# Editing a minibinder against a Bradyrhizobium SET domain protein

A phenylalanine on a loop marked one end of the site on this target, a SET domain-containing protein from Bradyrhizobium. The first helix of a 75-residue minibinder ran from that ring, past acidic side chains, to a hydrophobic patch.

Target: MLIVDTILKPDQFGGIGLFSPTHLPKDALVWIHNPIVDIAVTPEQYKALAPTFQALLDKHAYPRDHKANDGVVEYNADNARFMNHSSCPNTYQGDHCRIYTARDIKPGEELTCDYLSFDPSCDLSWNKEESPNVCAATV

Starting binder: GEKLTERQDRQAYRVFRAIFLHISIAEGSGDNPLSPELIERAKDLFRKFKRGEFASFEELLAEAQSILAEMRALN

Predicted complex (target, then binder):
Amino acid sequence: MLIVDTILKPDQFGGIGLFSPTHLPKDALVWIHNPIVDIAVTPEQYKALAPTFQALLDKHAYPRDHKANDGVVEYNADNARFMNHSSCPNTYQGDHCRIYTARDIKPGEELTCDYLSFDPSCDLSWNKEESPNVCAATV
Amino acid sequence: GEKLTERQDRQAYRVFRAIFLHISIAEGSGDNPLSPELIERAKDLFRKFKRGEFASFEELLAEAQSILAEMRALN
Repeated sequence: MLIVDTILKPDQFGGIGLFSPTHLPKDALVWIHNPIVDIAVTPEQYKALAPTFQALLDKHAYPRDHKANDGVVEYNADNARFMNHSSCPNTYQGDHCRIYTARDIKPGEELTCDYLSFDPSCDLSWNKEESPNVCAATV
Repeated sequence: GEKLTERQDRQAYRVFRAIFLHISIAEGSGDNPLSPELIERAKDLFRKFKRGEFASFEELLAEAQSILAEMRALN
């Protein structure tokens, strides 16, 4: 669940991005997991959903807990689902299912995350390279 | 291989996110519809993507999209 003001705008790559209309200081809390907004879907529920909603989940959902191997996925009912990937993100995951700004965020800046640090469905035992949560240099 | 642009990286991660979503759903099902060969083909392609071990980004992206289409048809 987003706990700060955000806007949806075209990103610079022809998609939709999540943007901060205001300055956010470094280490500001921007997202907290909330089961009212961040909805769990079982494999059985997924198969019973309309094809149009399955397409939304294919685009926006992530595995809830890859260690559980239960096939439960999660999606954000709010605009958090539009947060795009970056290998040099300006957000990071902290303890207790929270997301913070990795640096000062300027007004109008896109909020981004590293999907590998957020989506542990990528088997970390076979992915030995960690993406940096704070990156001064690009790939 | 050359380093990916931010655009290419974002495009690829959208496709791989959907691939790994389908693997997770299938493995959590009582009867996994995805073959071990299809799952390993997806994981191997993602390793190549992460390591930059590909000659053409467009060919890599096309193969990832093909895997995703197969998975959608099976799930």

All structures were computed, and changes in binding reflect how a prediction model rated each interface, not measurements. Every edit was made in the binder, on the best design so far, called the parent.

## Mutant 1

Proline in place of Lys3, asparagine in place of His22 and tyrosine in place of Phe46 weakened predicted binding. Position 22 lost its hydrogen bond to target Asp58, and position 46 kept target Leu116 but left Cys122. Position 3 remained peripheral.

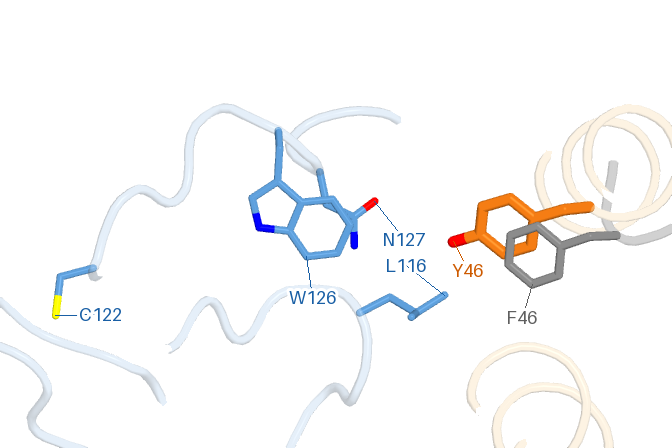
Tyrosine (orange) in place of Phe46 (gray), with target Leu116, Cys122 and Trp126 (blue). Here and below, any dashes link polar atoms that lie close in one sampled model; the text counts only contacts that most of the models share.

## Mutant 2

With leucine in place of Arg10 and tyrosine in place of Arg17, predicted binding was far weaker. Leucine still lay against target Phe13 and Asn84 but could not replace the salt bridges to Asp11 and Glu110. Tyrosine kept a hydrogen bond to the target's Ala61 backbone, losing those to His60 and Tyr115. Packing apparently could not substitute for these polar contacts.

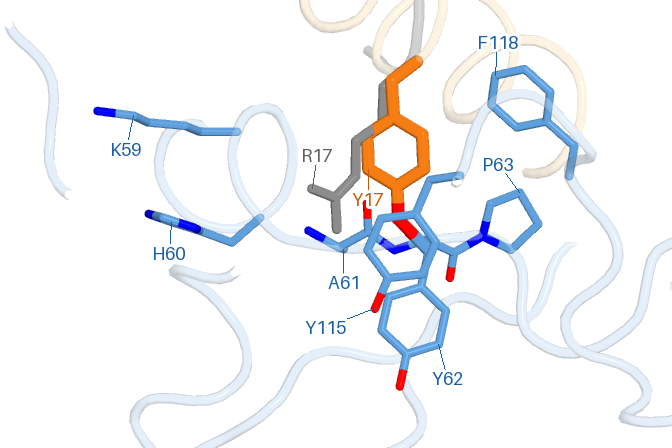
Tyrosine in place of Arg17, with target His60, Ala61, Tyr62 and Tyr115.

## Mutant 3

Lysine in place of Glu6, valine in place of Arg7 and aspartate in place of Glu27 were together predicted to be neutral. Positions 6 and 7 both still leaned on target Phe13, suggesting that arginine's lost hydrogen bond to its backbone was dispensable. Position 27 only grazed the target either way.

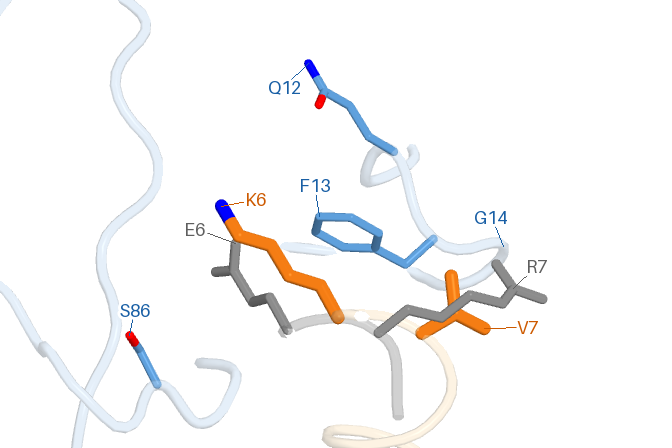
Lysine and valine in place of Glu6 and Arg7, with target Gln12 and Phe13.

## Mutant 4

Serine in place of Glu6, methionine in place of Arg10 and aspartate in place of Gly28 sharply reduced predicted binding. The binder could not be placed reliably. Losing Arg10's salt bridges is a plausible cause, as is adding an acid near target Asp70.

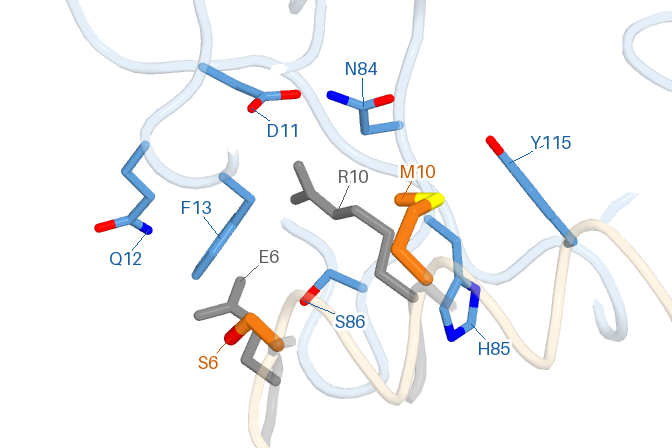
Methionine and serine in place of Arg10 and Glu6, with target Asp11, Phe13 and Asn84.

## Mutant 5

The mutant with aspartate in place of Ile25 and arginine in place of Lys43 was predicted to bind far worse, and its position was uncertain. Ile25 had nestled against target Pro43, Tyr46 and Val73, where burying a charge would probably be costly. Binder Lys43 had made no consistent contact.

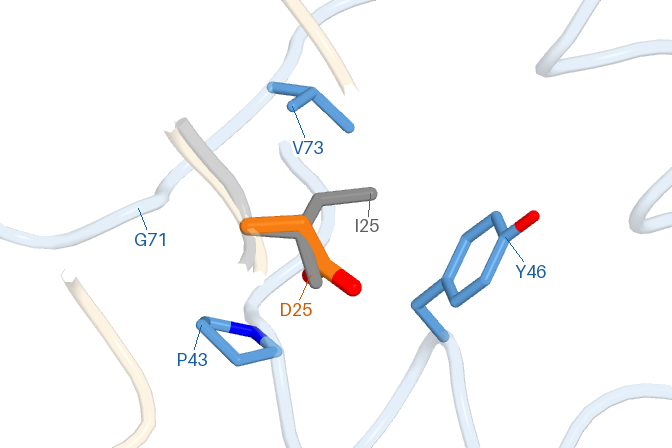
Aspartate in place of Ile25, laid onto the parent's pose, with target Pro43, Tyr46 and Val73.

## Mutant 6

Tryptophan in place of Ser29 and tyrosine in place of Arg72 were predicted to be deleterious. Tryptophan rested on target Pro43 and Lys47 without serine's hydrogen bond to the lysine, while tyrosine met target Asp58 without the salt bridge. Both edits traded a polar interaction for packing.

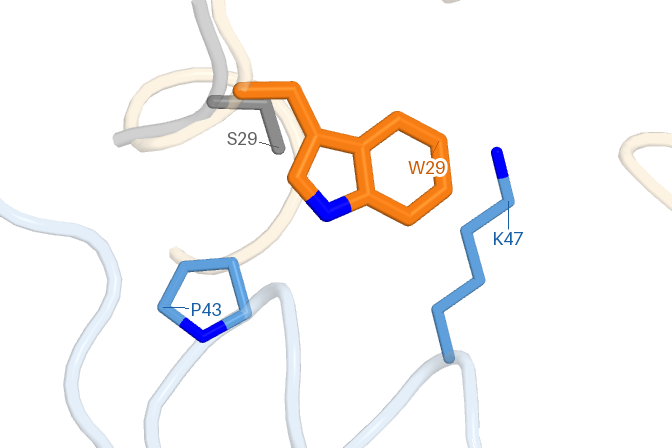
Tryptophan in place of Ser29, with target Pro43 and Lys47.

## Mutant 7

Predicted binding was much weaker with histidine in place of Arg17 and tryptophan in place of Ile25. No trustworthy arrangement emerged. Histidine may have been too short for arginine's hydrogen bonds, or tryptophan too bulky for the patch around target Val73.

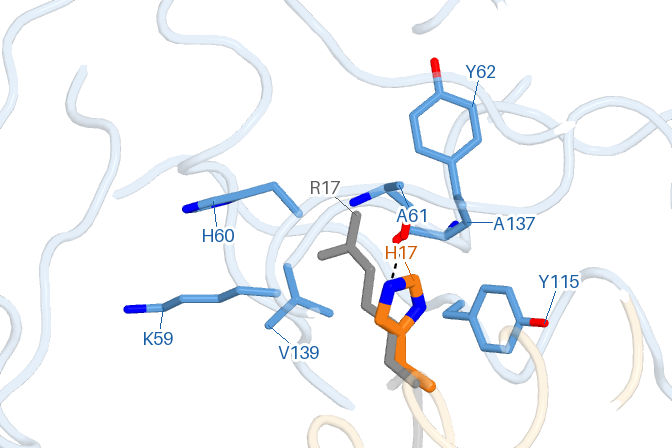
Histidine in place of Arg17, with target His60, Ala61 and Tyr115.

## Mutant 8

Tyrosine in place of Gly28, methionine in place of Phe46 and glutamine in place of Arg72 reduced predicted binding. Tyrosine gained contacts along target Asn69 to Gly71, but methionine let go of target Leu116, and glutamine offered target Asp58 a hydrogen bond instead of a salt bridge. The losses seemingly outweighed the gains.

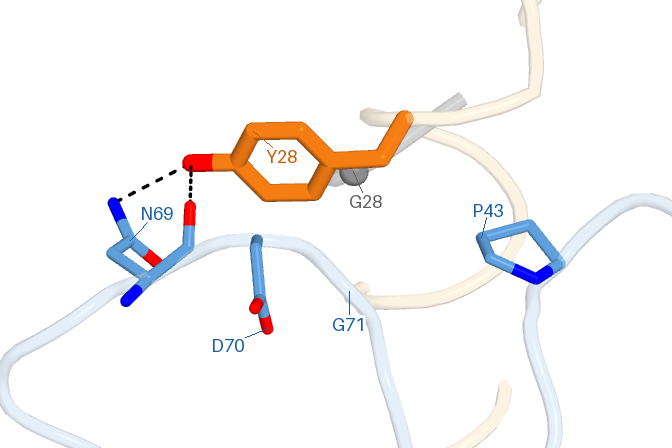
Tyrosine in place of Gly28, with target Asn69, Asp70 and Gly71.

## Mutant 9

Lysine in place of Arg7, with aspartate in place of both Gly28 and Lys43, was predicted to be strongly deleterious. The complex was too uncertain to interpret. As in mutant 4, an acid at position 28 may have repelled target Asp70, though neither mutant isolated it.

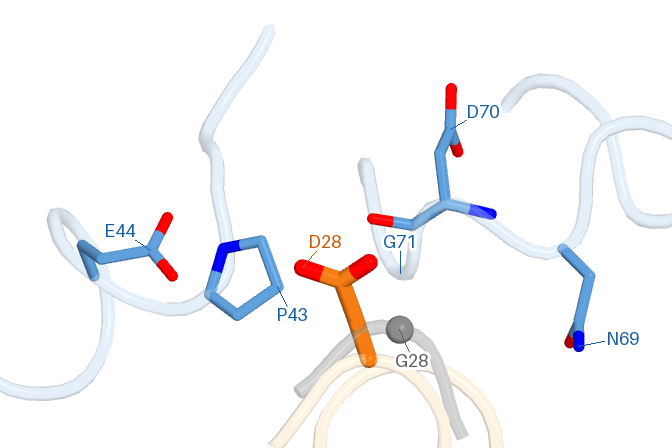
Aspartate in place of Gly28, with target Glu44, Asn69 and Asp70.

## Mutant 10

Histidine in place of Ser24 and tyrosine in place of Leu68 improved predicted binding. Histidine kept serine's contact with target Pro63, reached Gly71 and hydrogen-bonded to the Val72 backbone. Where leucine had made no lasting contact, tyrosine lay against target Asp58 and hydrogen-bonded to it. Binder Arg72 shifted from that aspartate to target Pro51 and Ala55. Both edits were carried forward in the new parent.

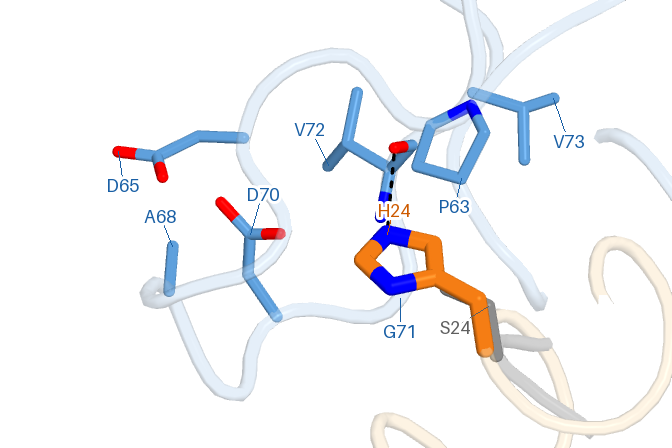
Histidine in place of Ser24, with target Pro63, Gly71 and Val72.

## Mutant 11

With tryptophan in place of Glu6 and leucine in place of His24, the design was predicted to bind worse. Both positions kept their packing partners, but leucine could not hydrogen-bond to target Val72. The binder also shifted, and its Arg7 and Asp9 lost hydrogen bonds to target Phe13 and Ser87, so the cost may have been distributed.

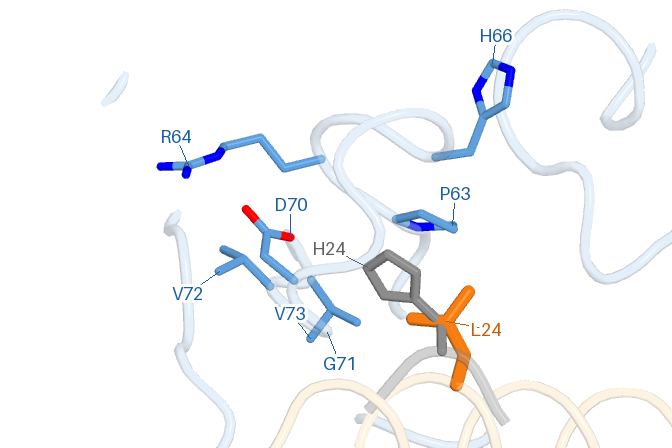
Leucine in place of His24, with target Pro63, Gly71 and Val72.

## Mutant 12

Tyrosine in place of Arg17, alanine in place of Leu21 and valine in place of Arg72 greatly weakened predicted binding. Tyrosine again lost the hydrogen bonds to target His60 and Tyr115. Leu21 had fitted among target Asp58, Ala61, Tyr62 and Val73, where alanine probably left a gap. Valine made no stable contact.

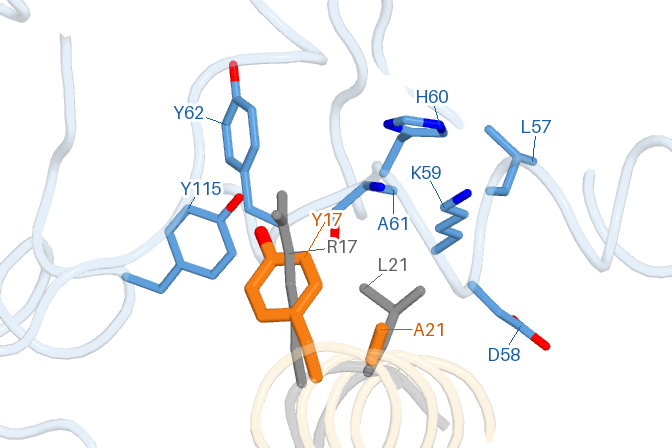
Tyrosine and alanine in place of Arg17 and Leu21, with target Asp58, Ala61, Tyr62 and Tyr115.

## Mutant 13

Predicted binding was essentially unchanged by glutamine in place of Glu6, serine in place of His24 and arginine in place of Ser29. Glutamine stayed on target Phe13, and arginine met target Pro43, close to the like charge of Lys47. Serine gave up target Gly71 and Val72, hinting that binder Tyr68 mattered more than His24 in mutant 10, unless the other edits compensated here.

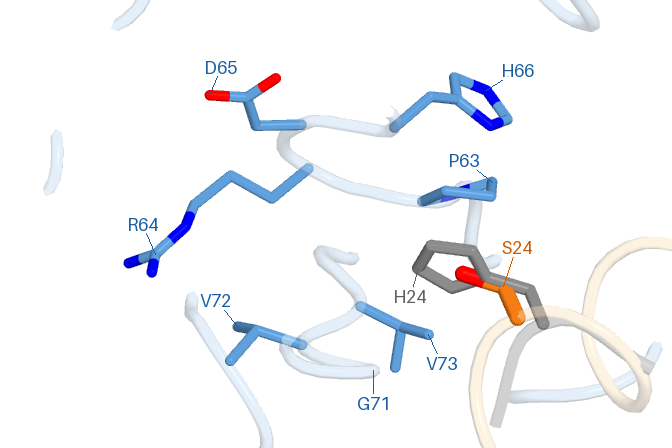
Serine in place of His24, with target Pro63, Gly71 and Val72.

## Mutant 14

Histidine in place of Tyr13 and tyrosine in place of Phe46 were predicted to be neutral. Histidine preserved the packing against target His85 and Leu116 and added a hydrogen bond to His85, while tyrosine picked up target Trp126. The contacts did not explain why these additions brought no gain.

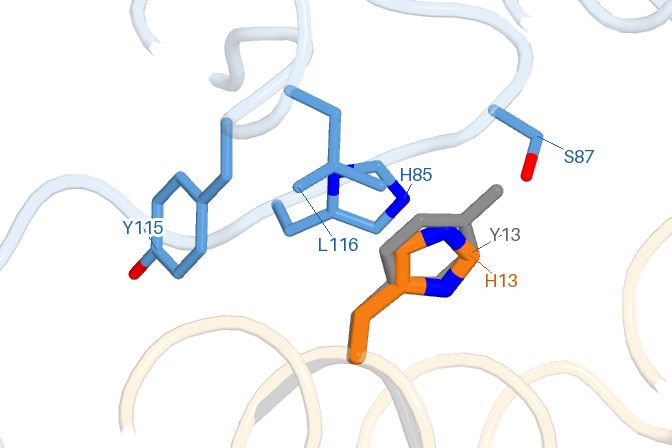
Histidine in place of Tyr13, with target His85 and Leu116.

## Mutant 15

Asparagine in place of His22 and tyrosine in place of Phe46 left predicted binding about the same. Asparagine held a hydrogen bond to target Asp58 but lost target Tyr46, and the new tyrosine only brushed target Leu116. Mutant 1 included this pair, so its decline may have reflected its proline or its different parent.

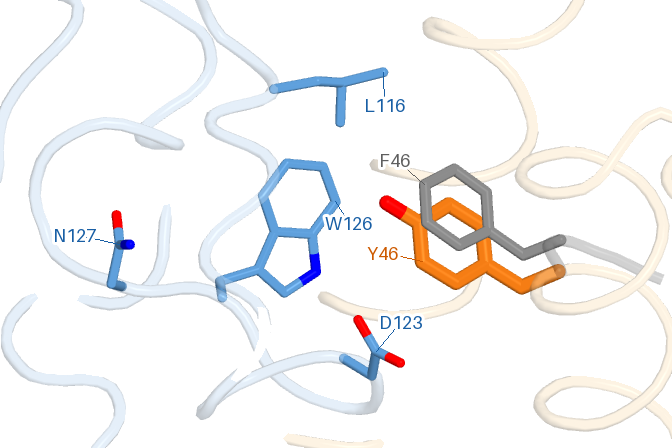
Tyrosine in place of Phe46, with target Leu116 and Trp126.

## Mutant 16

Predicted binding was stronger with histidine in place of Tyr13, serine in place of Asp44 and alanine in place of Arg72. Histidine again hydrogen-bonded to target His85, position 44 made no regular contact before or after, and alanine gave up target Pro51 and Ala55. Since the same histidine featured in neutral mutant 14, the gain could not be assigned to one edit. All three were kept.

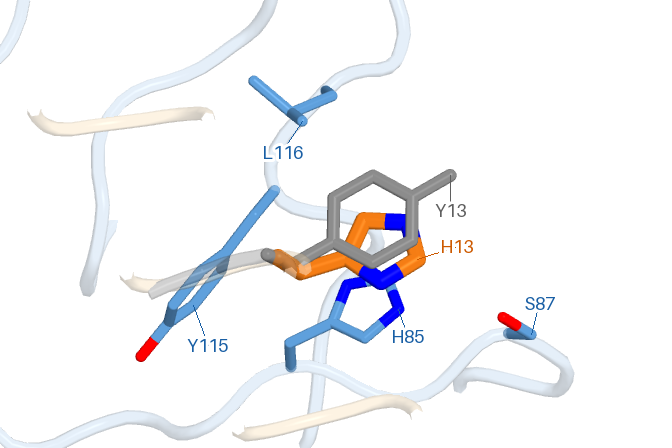
Histidine in place of Tyr13, with target His85, Ser87 and Leu116.

## The resulting design

Mutant 16 was the best overall and was predicted to bind far better than the start. It carried five new residues: His13, His24, Ser44, Tyr68 and Ala72.

Final binder: GEKLTERQDRQAHRVFRAIFLHIHIAEGSGDNPLSPELIERAKSLFRKFKRGEFASFEELLAEAQSIYAEMAALN

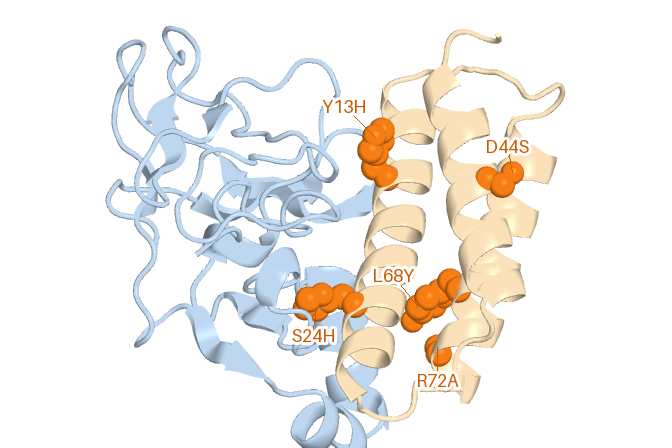
The final complex, with the target pale blue, the binder pale orange and side chains differing from the start as orange spheres.

## What this target wants

The predictions favored a first helix that matched the site's changing chemistry. At one end, binder Arg10 and Arg14 paired with target acids, while Asp9 and His13 hydrogen-bonded to target His85. Further along, the binder's aliphatic Leu21 and Ile25 covered the patch around target Val73. Arginine was also favored at position 17, although in the final complex it only lay against target Tyr115 and Leu116.

Around this core, the best design used polar rings that could both pack and hydrogen-bond: His22 and Tyr68 at target Asp58, and the apparently less essential His24 by target Pro63 and Val72. Binder positions 6 and 7 tolerated some variety against target Phe13, and Arg72 was dispensable in the final setting.

The predictions argued against replacing binder Arg10 or Arg17, shrinking Leu21, putting charge or bulk at position 25, or placing an acid at position 28. Each accompanied a large predicted loss, though always alongside other edits.